# Minibinder design against YhbY

The target was YhbY, an RNA-binding protein involved in ribosome assembly in Bacillota. The site covered a helix near its N-terminus, the following loop and neighboring strands.

Target sequence: MTSKQRAYLKGLAMTMEPVLQIGKSSVTPELTSAVAEALEARELIKLGVLKNCIDGANELAAVLAERTHSQVVQVIGKKIVLYKPAREEKNQKIVLPR

Starting minibinder, 83 residues: DEEEKEEEYEILFEGFLRRGRERLRKIKPGERKALIKKFASYFREFARGYDESLFEFFERKVKKIESEEDREFFLSILKRVRQ

All structures and outcomes here were computed rather than measured, so real binding may differ.

Binder helix 1 lay along the target helix, from Lys4 to Met14. Binder helix 2 covered the target loop from Thr15 to Pro18 and reached strand residues Gln74, Ile76 and Lys79. Each mutant was made from the incumbent, the best design so far, and edits always refer to the binder.

## 1. G15P, R18K, F46A

In helix 1, Gly15 grazed the target helix and Arg18 touched target Leu12. In helix 2, Phe46 met target Lys10, Met14, Gln74 and Ile76. The mutant's predicted association was on par with the incumbent, which stayed.

Pro15 rested on target Gly11, Lys18 had no stable partner, and Ala46 kept only target Met14. Gains and losses may have canceled.

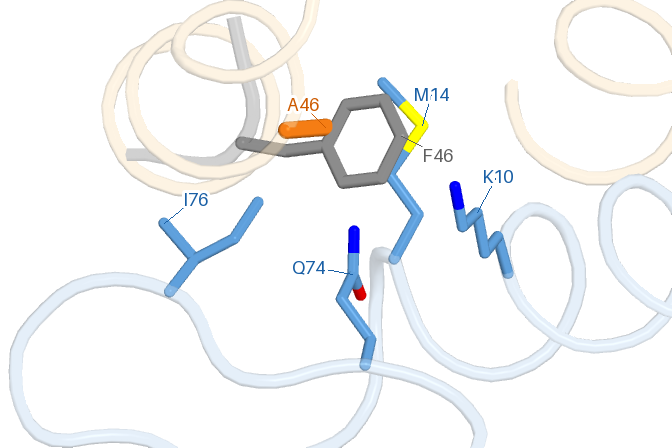
F46A beside target Lys10, Met14, Gln74 and Ile76, with the old side chain gray, the new one orange and target residues blue. Each close-up shows one of several predicted models, with close polar atoms joined by dashes; the text counts only contacts that most of the models share.

## 2. F16W, K38R, F43W

Phe16 in helix 1 made a backbone hydrogen bond to target Gly11 and touched Met14 and Thr15. In helix 2, Lys38 paired with target Glu17 and Phe43 met target Met14. Applied to the incumbent, these edits were predicted to disfavor binding and were dropped.

Arg38 and Trp43 kept their predecessors' partners, but Trp16 lost target Thr15, possibly reflecting a poorer fit.

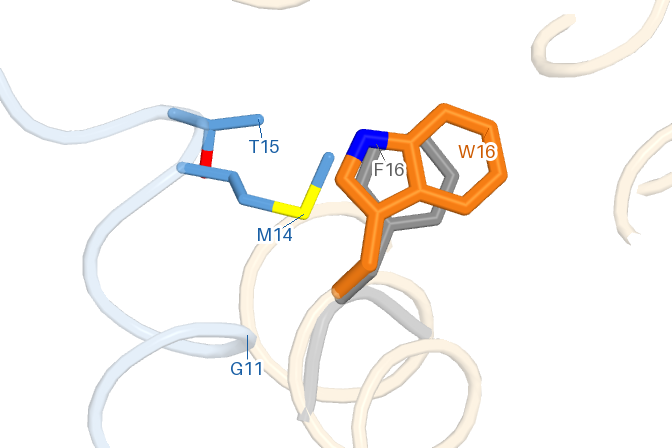
F16W beside target Gly11, Met14 and Thr15.

## 3. E8D, E14F, Y42L

In helix 1, Glu8 brushed target Ala7 and Glu14 leaned on target Tyr8. Tyr42 in helix 2 spanned the target loop. The predicted outcome against the incumbent was a large loss.

The mutant could not be placed reliably on the target. Removing the ring over the loop may have contributed, though no edit was isolated.

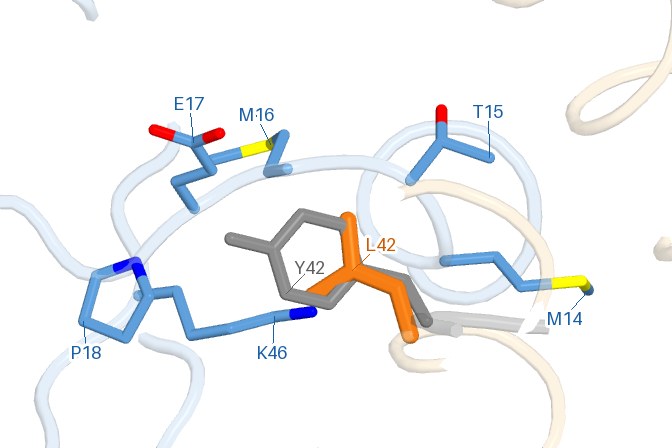
Y42L beside target Met14 through Pro18 and Lys46.

## 4. I11L, R18K, F58W

Ile11 in helix 1 touched target Lys4, Ala7 and Tyr8, binder Arg18 met target Leu12, and Phe58 in helix 3 reached target Met14. The modeled complex suggested essentially unchanged binding, so the incumbent stayed.

Leu11 traded target Tyr8 for Pro97, while Lys18 and Trp58 kept the same partners. These conservative edits probably preserved the relevant chemistry.

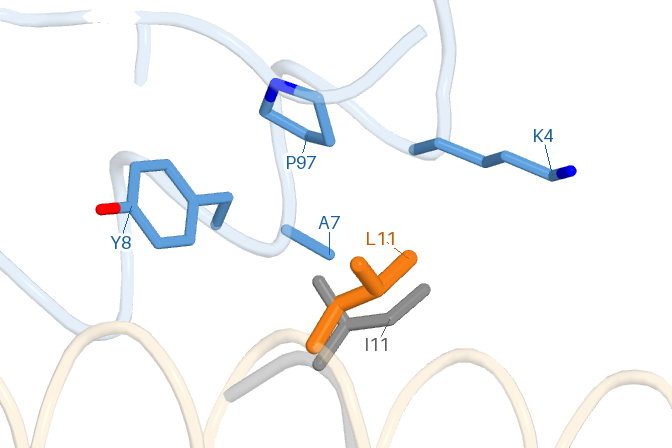
I11L beside target Lys4, Ala7, Tyr8 and Pro97.

## 5. F16W

This edit enlarged binder Phe16, which lay against target Met14 and Thr15. The prediction flagged a possible affinity loss, and the incumbent remained.

Trp16 kept the backbone bond to target Gly11 and contact with Met14, but again lost Thr15. The bulkier indole apparently fitted less well, which could also explain mutant 2.

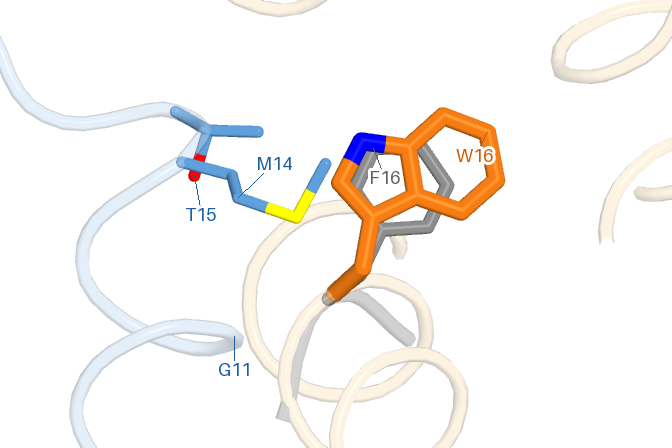
F16W with target Gly11, Met14 and Thr15.

## 6. Y42I

Binder Tyr42 covered target Thr15, Met16, Glu17 and Pro18. Swapped into the incumbent, Y42I was predicted to impair binding and was discarded.

Ile42 reached only target Met14 and Thr15, and binder Phe16 and Phe43 lost contacts too. A short, branched side chain probably could not span the loop as the flat ring had.

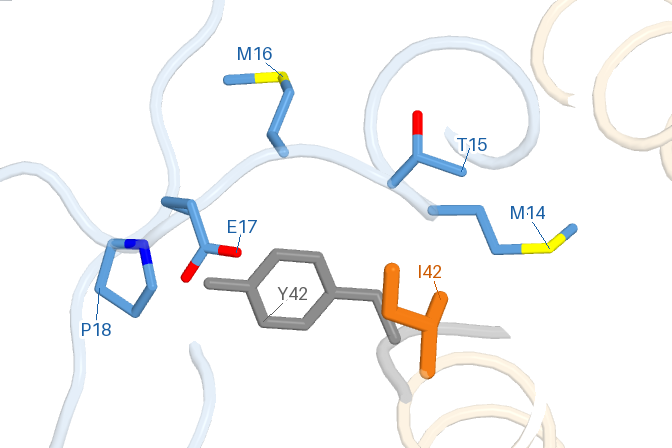
Y42I beside target Met14 through Pro18.

## 7. L12F, F16A, Y42L

Leu12 in helix 1 touched target Ala7 and Lys10, while binder Phe16 and Tyr42 together covered target Met14 through Pro18. This mutant's predicted association was disfavored relative to the incumbent.

Phe12 kept the same partners, but Ala16 lost the backbone bond and only skimmed the target. Leu42 missed target Glu17 and Pro18. Losing both aromatic rings was the likely cost.

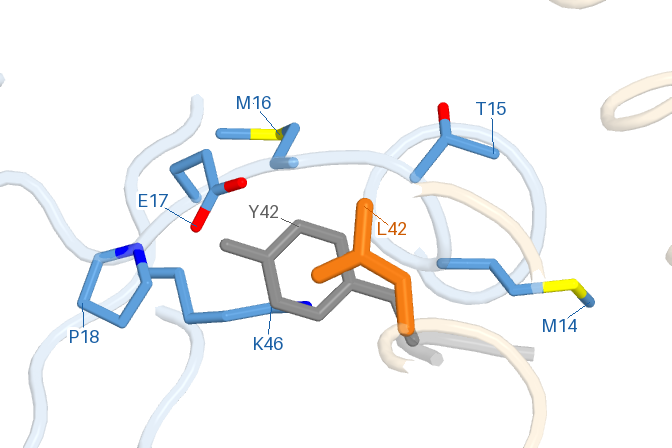
Y42L with target Met14 through Pro18 and Lys46.

## 8. L12E

Binder Leu12 sat against target Ala7 and the positively charged Lys10. Applied to the incumbent, L12E was predicted to favor binding, and this mutant became the incumbent.

Glu12 still touched target Ala7 and formed a salt bridge with Lys10. That lysine also gained a salt bridge from binder Glu8 and a hydrogen bond from binder Tyr50. Giving its charge polar partners plausibly explained the gain.

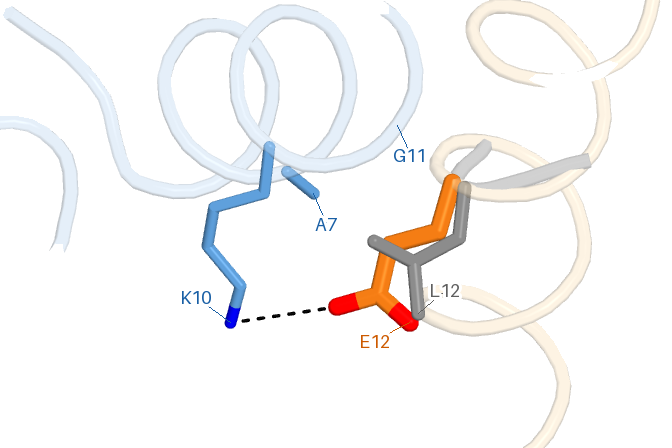
L12E beside target Ala7, Lys10 and Gly11.

## 9. E12M, F43Y, F46N

Binder Glu12 paired with target Lys10, binder Phe43 touched target Met14, and binder Phe46 met target Lys10, Met14 and Gln74. Against the incumbent, the computed binding outcome was a gain, and all three edits were carried forward.

Met12 lay against target Ala7 and Lys10 without the salt bridge. Tyr43 added a backbone hydrogen bond to target Met14, while Asn46 touched that methionine and hydrogen-bonded to target Gln74. Binder Arg19 gained a hydrogen bond to target Thr15. Together these may have seated the helices better, but no single edit could be credited.

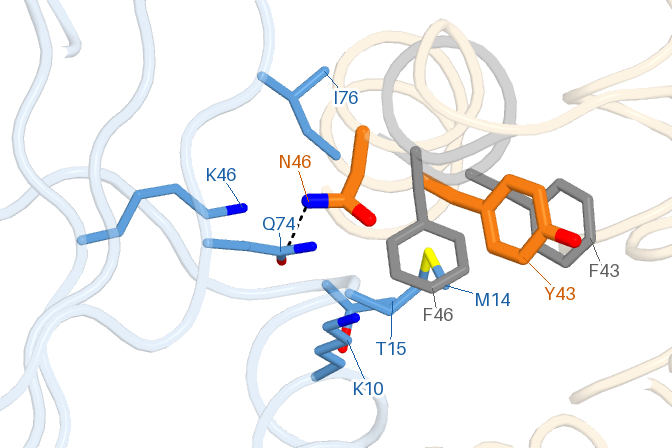
F46N and F43Y beside target Lys10, Met14, Thr15, Lys46, Gln74 and Ile76.

## 10. M12R, F39D, N46Y

Binder Met12 touched target Ala7 and Lys10. In helix 2, Phe39 rested on target Thr15 and Asn46 bonded to target Gln74. Modeling suggested far looser binding than the incumbent's.

No dependable arrangement emerged. Arginine might have repelled target Lys10, and aspartate put a charge where a nonpolar ring had been.

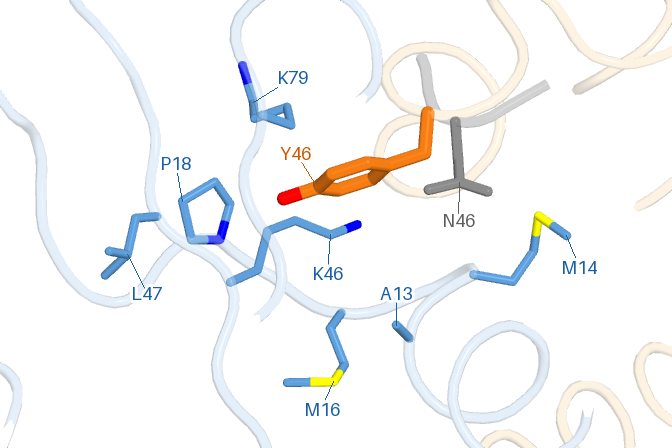
N46Y, overlaid on the incumbent's pose, near target Met14, Met16, Pro18, Lys46 and Lys79.

## 11. Y43A

Binder Tyr43 touched target Met14 and shared a backbone hydrogen bond with it. The prediction flagged Y43A as possibly neutral for affinity, and Tyr43 stayed.

Ala43 kept both interactions, suggesting that the ring was dispensable. Binder Asn46 lost its bond to target Gln74, perhaps offset by new contacts such as binder Tyr50 against target Met14.

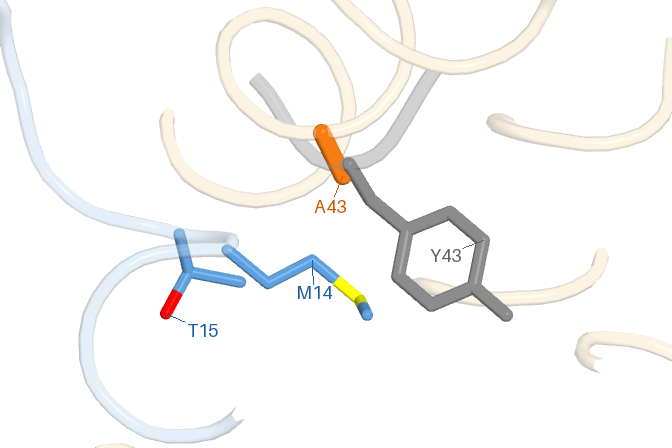
Y43A beside target Met14 and Thr15.

## 12. K38Y, F39T, N46E

In helix 2, Lys38 paired with target Glu17, Phe39 touched target Thr15, and Asn46 met target Met14 and Gln74. Swapped into the incumbent, these edits severely impaired predicted binding.

The binder's position was too uncertain to assign contacts. Removing a salt bridge and a ring beside the target loop may have been responsible.

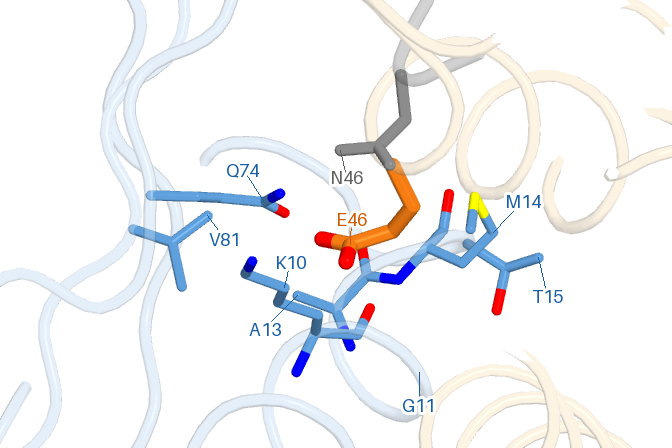
N46E, overlaid on the incumbent's pose, near target Lys10, Met14, Thr15 and Gln74.

## 13. M12L, G15P, K64E

Binder Met12 touched target Ala7 and Lys10, binder Gly15 skimmed the target helix, and Lys64 in helix 3 had no consistent target partner. Predicted association was strongly disfavored relative to the incumbent.

There were no trustworthy contacts to explain this. Leu12 had been in the starting design and Pro15 was tolerated in mutant 1, so the combination, the changed background or the charge reversal may have mattered.

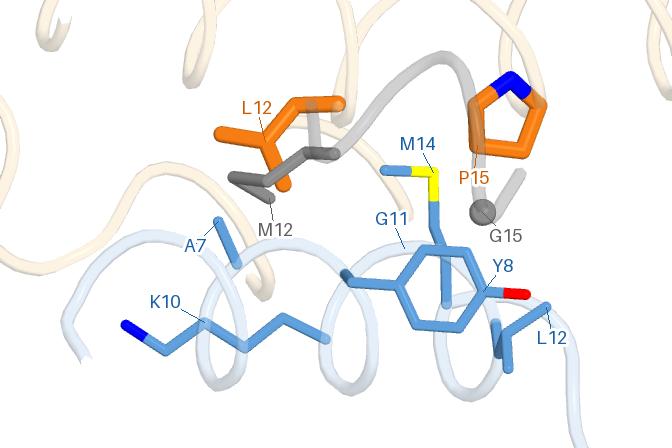
M12L and G15P beside target Ala7, Tyr8, Lys10, Gly11, Leu12 and Met14.

## 14. R48V

Arg48 in helix 2 only brushed target Ile76. Applied to the incumbent, R48V was predicted to disfavor binding and was dropped.

Val48 made no lasting target contact, and binder Arg19 lost its packing against target Thr15. These small changes explained little, though valine's low helix propensity might have contributed.

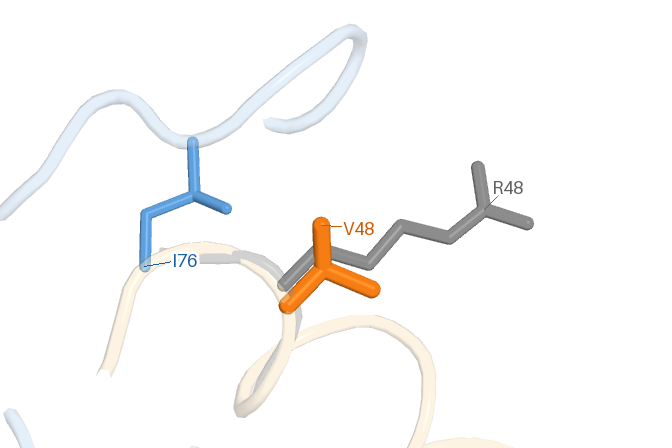
R48V beside target Ile76.

## 15. E45H

Glu45 in helix 2 formed a salt bridge with target Lys79. The predicted binding outcome was a wash, leaving the incumbent in place.

His45 rested against the same lysine, suggesting that the charge pair was not essential.

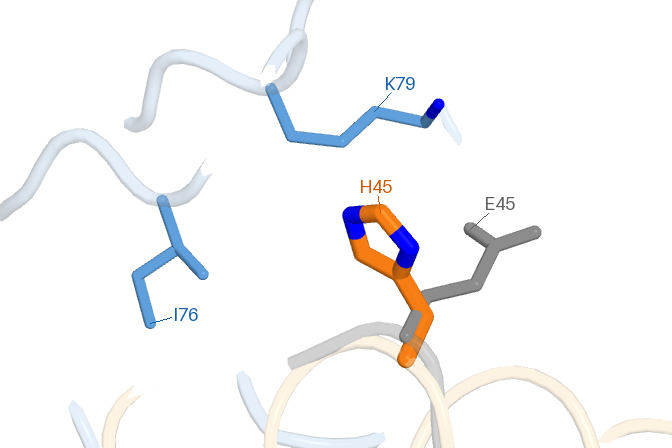
E45H beside target Ile76 and Lys79.

## 16. G15Y, F16V, R19N

In helix 1, Gly15 grazed the target helix, Phe16 engaged target Gly11, Met14 and Thr15, and binder Arg19 reached target Leu12, Thr15 and Met16. Modeling suggested that these edits greatly loosened binding versus the incumbent.

The mutant had no credible docked position. Tyrosine may have crowded the target helix, while valine and asparagine probably lacked their predecessors' reach.

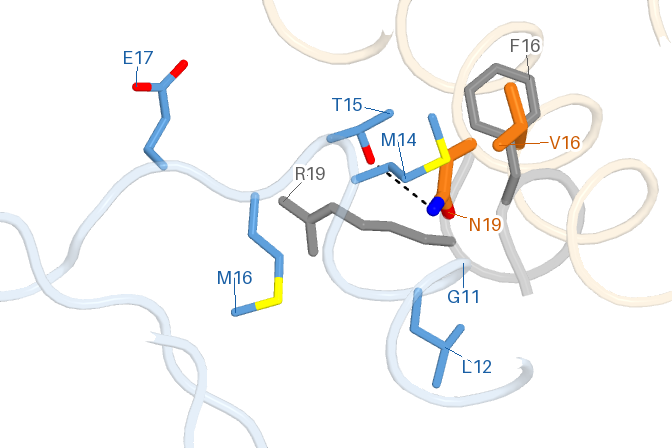
R19N and F16V beside target Gly11, Leu12 and Met14 through Glu17.

## 17. M12S, E14D, Y42W

Binder Met12 met target Ala7 and Lys10, binder Glu14 touched target Tyr8, and binder Tyr42 covered the target loop. The prediction flagged a possible large affinity loss, and the incumbent stayed.

New contacts could not be read with confidence. Shorter side chains on helix 1, a bulkier ring on helix 2, or both could have spoiled the fit.

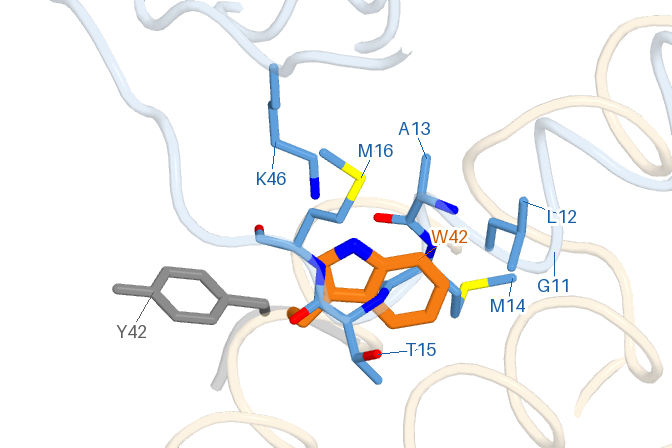
Y42W, overlaid on the incumbent's pose, near target Gly11 through Met16 and Lys46.

## Final design and target preferences

The best design was mutant 9, carrying L12M, F43Y and F46N relative to the start. It was predicted to bind far better than the starting design, with a confidently modeled interface.

Final sequence: DEEEKEEEYEIMFEGFLRRGRERLRKIKPGERKALIKKFASYYRENARGYDESLFEFFERKVKKIESEEDREFFLSILKRVRQ

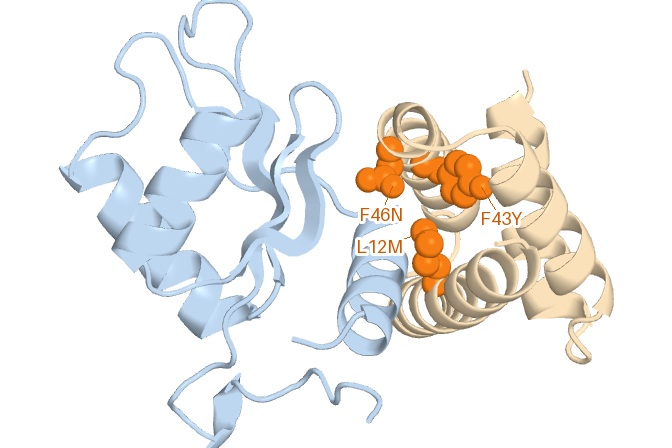
The final complex, with the target pale blue, the binder pale orange and side chains that differ from the start as orange spheres.

The predictions favored a binder that surrounded target Met14 and covered the adjoining loop with aromatic rings. Single edits supported binder Phe16 over tryptophan and Tyr42 over isoleucine. Binder Arg19, Lys38 and Phe39 also engaged the loop, with long basic side chains and another ring, but were changed only alongside other positions.

Near target Lys10, glutamate was favored over leucine at binder position 12, while the best combination used methionine there and left the salt bridge to binder Glu8. That combination also placed polar Asn46 by target Gln74. Binder positions 43 and 45 were more permissive, and 11, 18 and 58 accepted conservative edits together.

The predictions argued against aliphatic residues at binder position 42, resizing Phe16, valine at 48, and combinations that replaced Phe39 with a small polar residue.